# A helical minibinder against a DUF1987 protein

The starting design is a 66-residue minibinder that rests two helices on a DUF1987 domain-containing protein from Bacteroidota.

Target: MMDNIIISPNKSTFGIHFNFEKGLLEFSGTSYPDNAADFFEPLCDWVKKLIVNSKKGITVNFKINYFNTSSSKYIFLILELLSTYYKTNSNLVINWYFFDGEEDMLEAWKEIVDELSLPYNIILQ

Starting design: MTAQEREIQLLKLLLRRTVRFYGIDVRQLKKALGDEEKAARYRGEIRGSERKYAALKAELERVERQ

Co-folded model of the target and the binder:
Amino acid sequence: MMDNIIISPNKSTFGIHFNFEKGLLEFSGTSYPDNAADFFEPLCDWVKKLIVNSKKGITVNFKINYFNTSSSKYIFLILELLSTYYKTNSNLVINWYFFDGEEDMLEAWKEIVDELSLPYNIILQ
Amino acid sequence: MTAQEREIQLLKLLLRRTVRFYGIDVRQLKKALGDEEKAARYRGEIRGSERKYAALKAELERVERQ
Repeated sequence: MMDNIIISPNKSTFGIHFNFEKGLLEFSGTSYPDNAADFFEPLCDWVKKLIVNSKKGITVNFKINYFNTSSSKYIFLILELLSTYYKTNSNLVINWYFFDGEEDMLEAWKEIVDELSLPYNIILQ
Repeated sequence: MTAQEREIQLLKLLLRRTVRFYGIDVRQLKKALGDEEKAARYRGEIRGSERKYAALKAELERVERQ
């Protein structure tokens, strides 16, 4: 059984709430980490295990204020993993929680999901 | 499509993304004026993008000469 990941947000790294039983992937806050690989690689590894073992589908919530270029690489890799899951399982829900004034981040994120041909919802806050 | 053509398309994509984030970070820096810790962070991101752009541009030129 996989352990959940709960990381509190801080000045430079996302808050993370990954729950295996619920199939939940949640990202919040701001990301410009000093070492993106150290922060994100364990998360990518966790997602790889989720997509192999998930029985209840997956919901992904992006509650993001800012991500830098190095973080965008890992957001792409995580979404790419989810795209492989989606090819054989339609139970994938991807939500972007839009806060007023965050048009730049939404557009950067949409470029990624559109490139991967993933469905998503924009949730106005 | 040849291997060279694929590499050129990838390098052009990476250049485009670098330019997008450069613009985002310039706007973020403007919003962060008066918060020196945030401003320094965005200045660092901008300098990183400038270095990445230069490196990608040089690699694209090298591949195009082959």

Binder helix 1 sets Phe21 and Ile24 against the target, flanked by arginines that pair with target Asp104, Glu111 and Glu115. Helix 2 meets the target around Tyr32, Tyr66 and Asn68.

All structures and outcomes here are computed, not measured. Each step swaps binder residues in the parent, the best design so far, and the partners named for them belong to the target.

## The centre of the interface

Phe21 lies against Phe67, Asn68, Thr69 and Ser72. Does F21S favour complex formation?

Prediction: Formation is about unaffected, and the parent stays. Ser21 hydrogen-bonds to Thr69, and the pose shifts, bringing binder Gln9 to Glu115 and binder Leu10 to Phe76. These contacts may offset the lost ring.

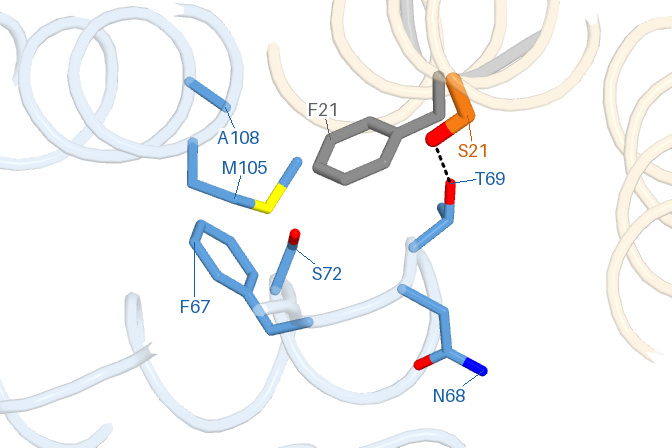
F21S near target Phe67, Asn68, Thr69 and Ser72, with the old side chain gray, the new one orange and target residues blue. These views use one predicted model apiece and draw its polar contacts as dashes; the text counts only contacts that most of the models share.

Gln28 rests on Tyr66, Lys52 grazes Thr69, and Thr18 has no steady partner. Does the T18S, Q28R, K52A variant bind more or less avidly than the parent?

Prediction: Less avidly. Arg28 keeps Tyr66 and pairs with Asp104, which binder Arg27 releases. Ser18 brushes Thr69 and Ala52 makes no lasting contact. No single swap can be blamed.

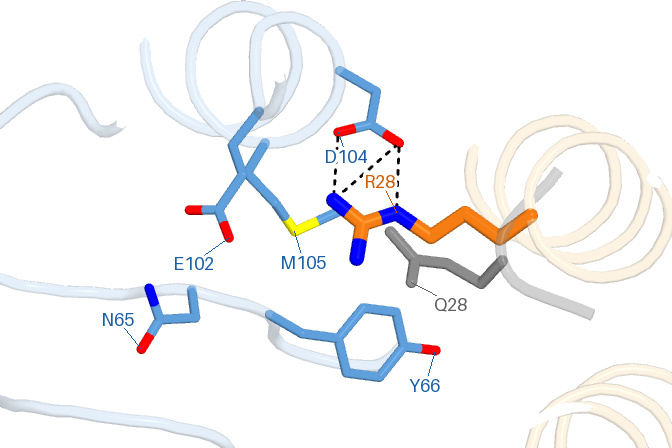
Q28R beside target Tyr66 and Asp104.

Phe21 covers Phe67, Asn68, Thr69 and Ser72, Gln28 touches Tyr66, and Arg41 meets Tyr32 and Asp34. Do F21V, Q28R and R41Q make the binder stick better?

Prediction: Yes, binding improves, and this becomes the parent. Val21 touches Asn68 and Thr69, Arg28 adds bonds to Asp104 and the Asn65 backbone, and Gln41 hydrogen-bonds to Tyr32. Binder Leu13, Leu14 and Arg16 now reach Phe76, Lys73 and Glu115 respectively. Helix 1 may be better seated, but the swaps share the credit.

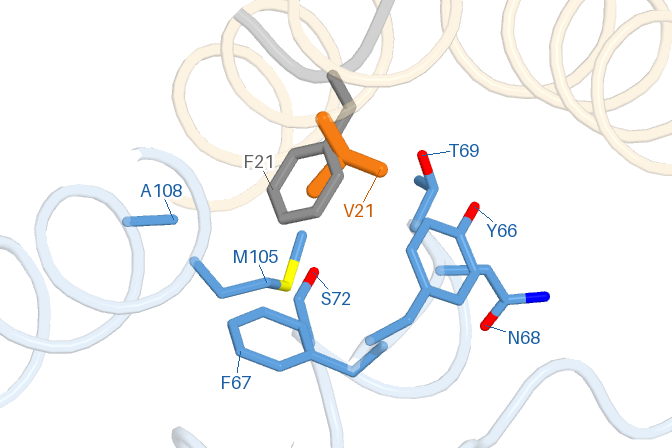
F21V near target Asn68, Thr69 and Ser72.

Thr18 now sits against Thr69. Is complex formation favoured or disfavoured by T18S?

Prediction: Disfavoured. Ser18 only skims Thr69, and binder Gln41 loses its hydrogen bond to Tyr32. The missing methyl probably supplies a little packing in this parent.

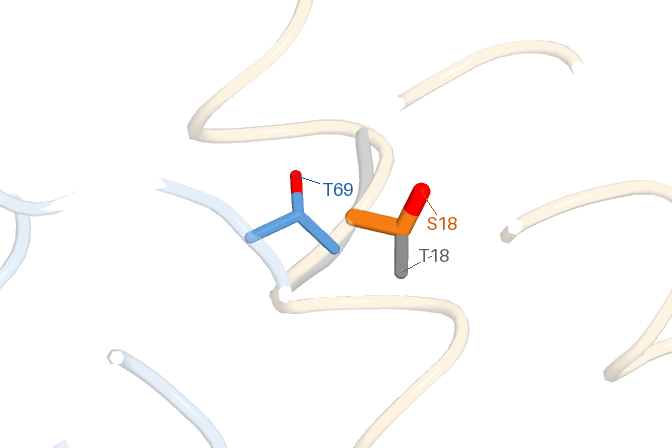
T18S beside target Thr69.

## The charged rim and nearby packing

Arg20 meets Ala108 and Glu111, Ile24 covers Asp104 and Met105, and Gln41 bonds to Tyr32. How avidly does the R20H, I24H, Q41I variant bind?

Prediction: Far less avidly than the parent. No reliable complex emerges, so there are no new contacts to interpret. Polar histidine may suit the Met105 surface poorly, but that swap is not isolated.

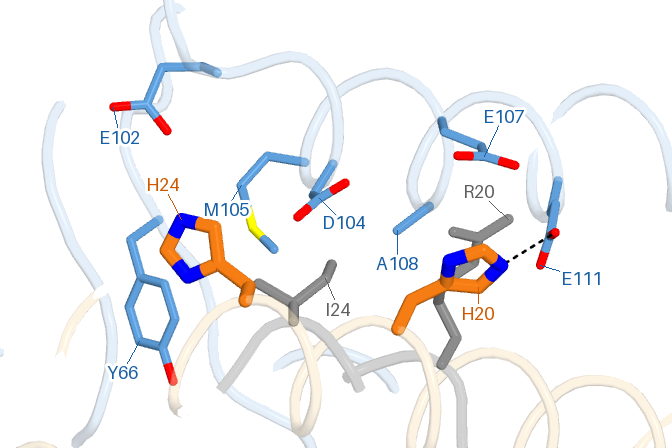
R20H and I24H near target Asp104, Met105, Ala108 and Glu111.

Leu13 leans on Phe76. Does L13R help the binder stick?

Prediction: No, binding is much worse. Arg13 still touches Phe76 and even forms a salt bridge with Glu115. Placing a charge beside the aromatic ring probably costs more than the bridge returns.

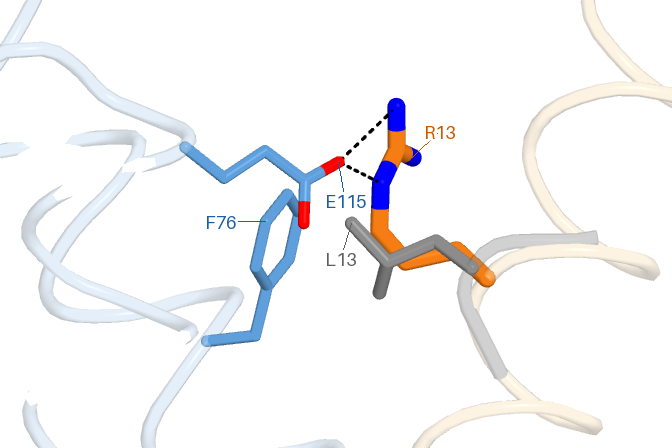
L13R with target Phe76 and Glu115.

Thr18 contacts Thr69. Is complex formation favoured by T18L?

Prediction: It is disfavoured. Leu18 touches the same residue and gains no other partner. The contacts do not explain the loss.

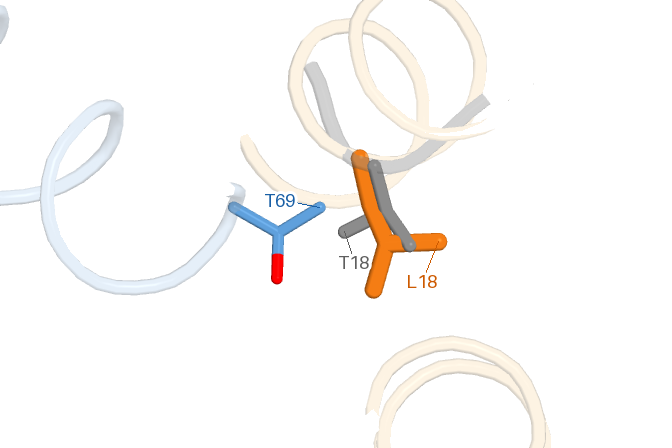
T18L beside target Thr69.

Arg28 engages Tyr66, Asp104 and the Asn65 backbone. Does the R28H variant bind more or less avidly?

Prediction: Far less avidly, with no dependable placement on the target. Histidine is shorter and mostly uncharged, so it probably cannot span these partners as arginine does.

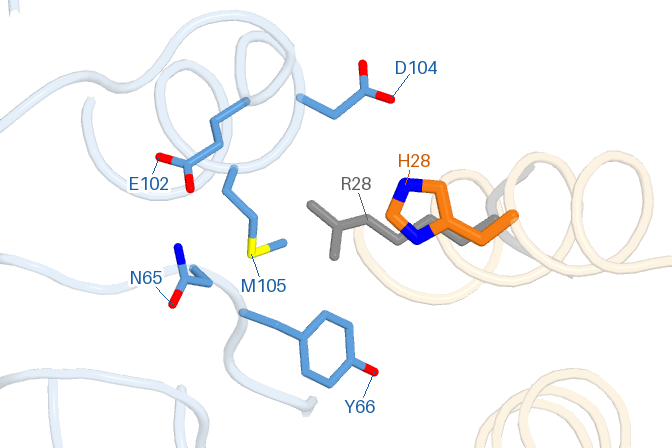
R28H near target Asn65, Tyr66 and Asp104.

Arg20 lies on Ala108 and pairs with Glu111. Does R20T improve binding?

Prediction: No, binding stays roughly where it is, and so does the parent. Thr20 keeps Ala108 and hydrogen-bonds to Glu111, suggesting that the salt bridge is dispensable.

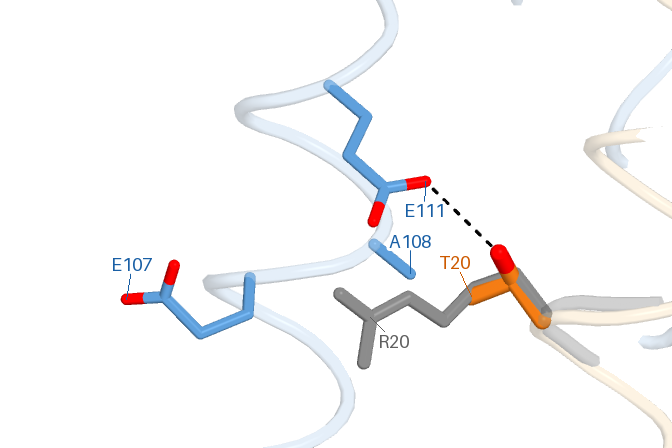
R20T with target Ala108 and Glu111.

Glu37 forms a salt bridge with Lys11. Does E37Q favour or disfavour the complex?

Prediction: Neither, and the swap is not kept. Gln37 has no steady partner. An ion pair with a loop lysine may be worth little, since water competes for both charges.

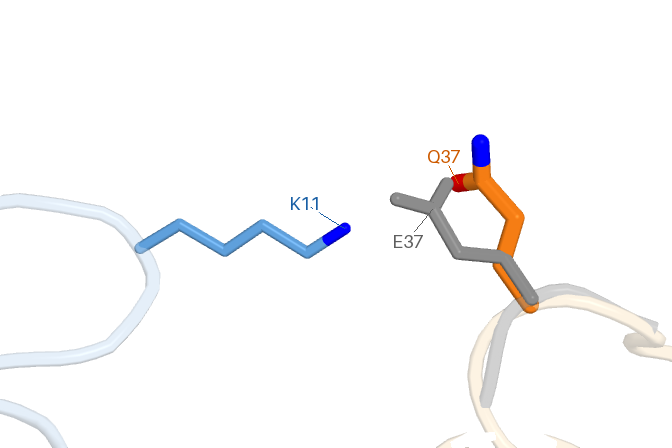
E37Q near target Lys11.

## Around target Ser72, Glu111 and Asn68

Arg17 pairs with Glu111 and touches Ile112. Is the R17Q variant a more or less avid binder?

Prediction: More avid, and it becomes the parent. Gln17 keeps Ile112 and hydrogen-bonds to Ser72, Glu111 and the Ala108 backbone. Its neutral amide, both donor and acceptor, seems to fit this site better. Binder Arg6 and Gln9 gain contacts with Glu80 and Glu115, while several contacts with Thr69 fade.

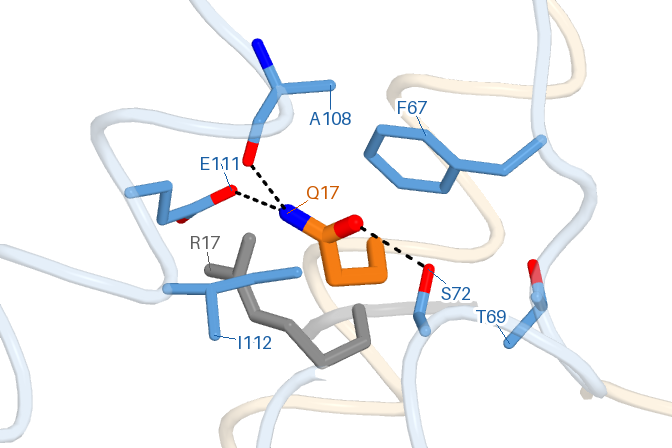
R17Q among target Ser72, Ala108, Glu111 and Ile112.

Leu14 covers Thr69, Ser72 and Lys73, Gln17 bonds to Ser72, Ala108 and Glu111, and Glu37 pairs with Lys11. Do L14K, Q17M and E37H strengthen binding?

Prediction: No, they weaken it greatly. Lys14 brings a like charge close to Lys73, Met17 packs without hydrogen bonds, and His37 hardly reaches Lys11. Repulsion and lost bonds plausibly both contribute.

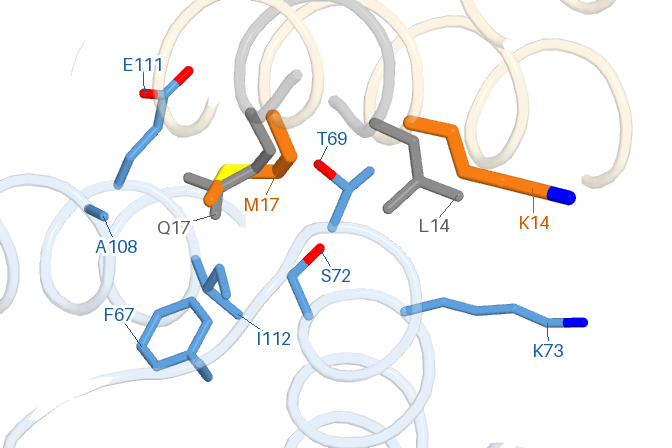
Q17M and L14K near target Ser72, Lys73, Glu111 and Ile112.

In this parent, Thr18 only grazes Thr69. Is complex formation favoured or disfavoured by T18S here?

Prediction: Neither, so the parent stands. Ser18 grazes Thr69 too. Unlike before, the methyl appears to have little packing to lose.

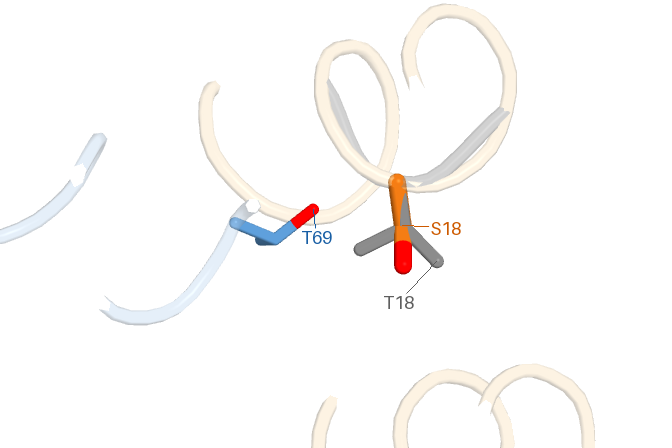
T18S next to target Thr69.

Arg20 touches Glu107 and Ala108 and pairs with Glu111. How does the avidity of the R20K variant compare?

Prediction: It is about equal, and the parent is retained. Lys20 keeps only Ala108. As with threonine, losing the salt bridge seems to matter little.

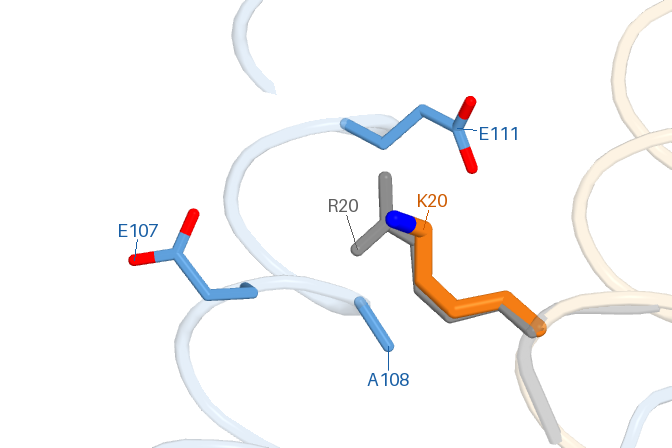
R20K with target Glu107, Ala108 and Glu111.

Leu14 covers Thr69, Ser72 and Lys73, Arg16 pairs with Glu111 and Glu115, and Glu45 hydrogen-bonds to Asn68. Do L14Q, R16N and E45K make the binder stick better?

Prediction: No, binding is far worse. Gln14 touches only Lys73, Asn16 keeps just a hydrogen bond to Glu111, and Lys45 leaves Asn68 for Tyr32 and Tyr66. Any of these losses could be responsible.

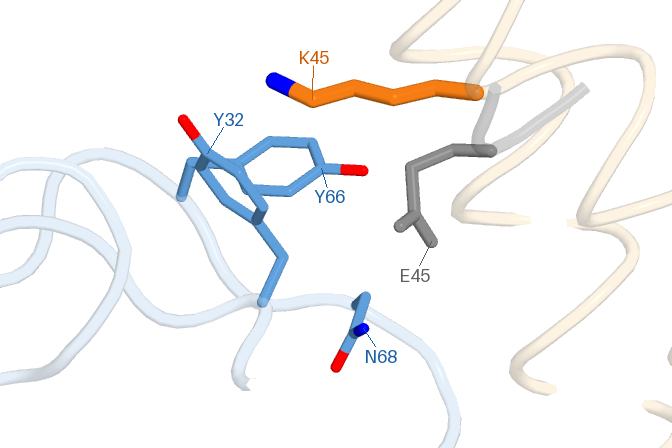
E45K near target Tyr32, Tyr66 and Asn68.

## The flanks of both helices

Arg6 pairs with Glu80, Gln9 bonds to Glu115, and Leu13 touches Phe76, Glu111 and Glu115. Do R6M, Q9F and L13V favour the complex?

Prediction: They strongly disfavour it. Met6 loses Glu80, while Phe9 and Val13 both rest on Phe76 and Glu115. Binder Gln17 also loses its bond to Ser72. The added nonpolar contact apparently cannot replace the polar links.

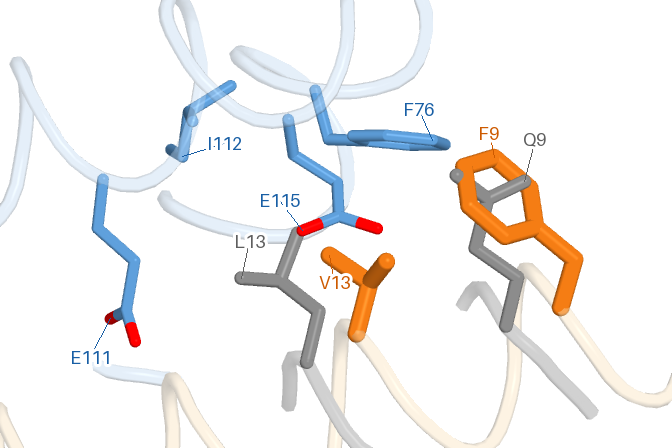
L13V and Q9F near target Phe76 and Glu115.

Glu50 has no steady partner. Does the E50I variant bind more or less avidly?

Prediction: About equally, leaving the parent in place. Ile50 also stays clear of the target, which probably explains the indifference.

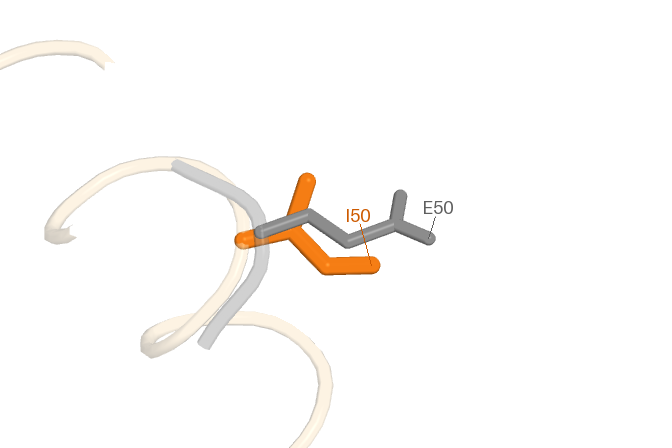
E50I, with no target residue close enough to draw.

Arg6 pairs with Glu80, Gln41 rests on Tyr32, and Lys52 skims Asn68, Thr69 and Ser70. Do R6Q, Q41R and K52Q improve binding?

Prediction: No, they make it worse. Arg41 and Gln52 gain hydrogen bonds to Tyr32 and Thr69 respectively, but Gln6 loses Glu80. That lost salt bridge is a plausible, unproven cause.

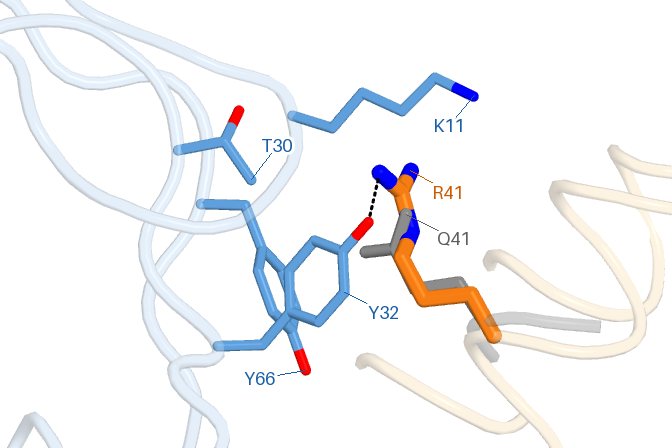
Q41R near target Tyr32 and Tyr66.

Arg16 pairs with Glu111 and Glu115, Arg28 hydrogen-bonds to Asn65, and Lys52 skims Asn68, Thr69 and Ser70. Is complex formation favoured by R16L, R28H and K52R?

Prediction: It is disfavoured. Leu16 merely touches Glu111, and His28 scarcely reaches Tyr66. Arg52 bonds to Thr69, which apparently does not make up for the two arginines removed.

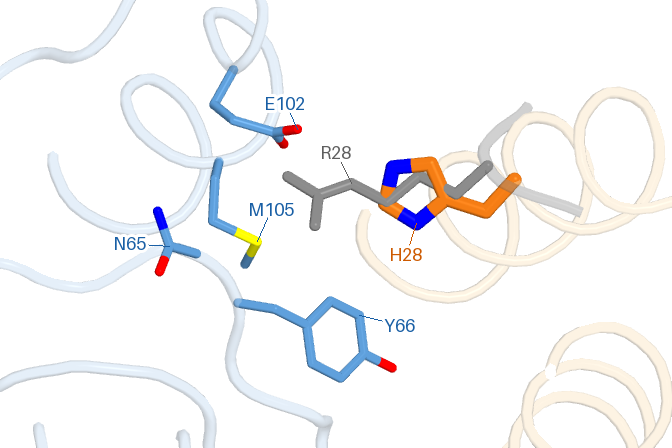
R28H beside target Asn65 and Tyr66.

## What this target wants

The best design carries R17Q, F21V, Q28R and R41Q. It is predicted to bind far better than the start, with a confidently modelled interface.

Final design: MTAQEREIQLLKLLLRQTVRVYGIDVRRLKKALGDEEKAAQYRGEIRGSERKYAALKAELERVERQ

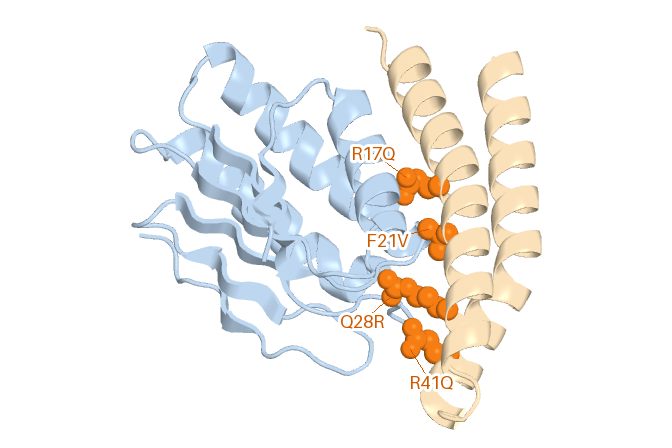
The final complex, with the target pale blue, the binder pale orange and the changed side chains as orange spheres.

The predictions favour a binder whose first helix carries most of the interface. Single swaps support leucine at binder position 13 against target Phe76, a neutral amide at 17 between target Ser72 and Glu111, and a long arginine at 28 reaching the target's Asn65 loop.

Combined swaps suggest, less firmly, keeping nonpolar Leu14 and Ile24 on the binder, along with Arg6 and Arg16 opposite the target's glutamates. On helix 2, Gln41 and Glu45 supply polar partners for target Tyr32 and Asn68. Binder positions 20, 37 and 50 tolerate the single swaps tried, and 21 does not appear to need a ring.

The predictions argue against arginine at binder position 13, leucine at 18, histidine at 28 and, tentatively, a positive charge facing target Lys73. An extra salt bridge or hydrogen bond does not by itself raise predicted affinity.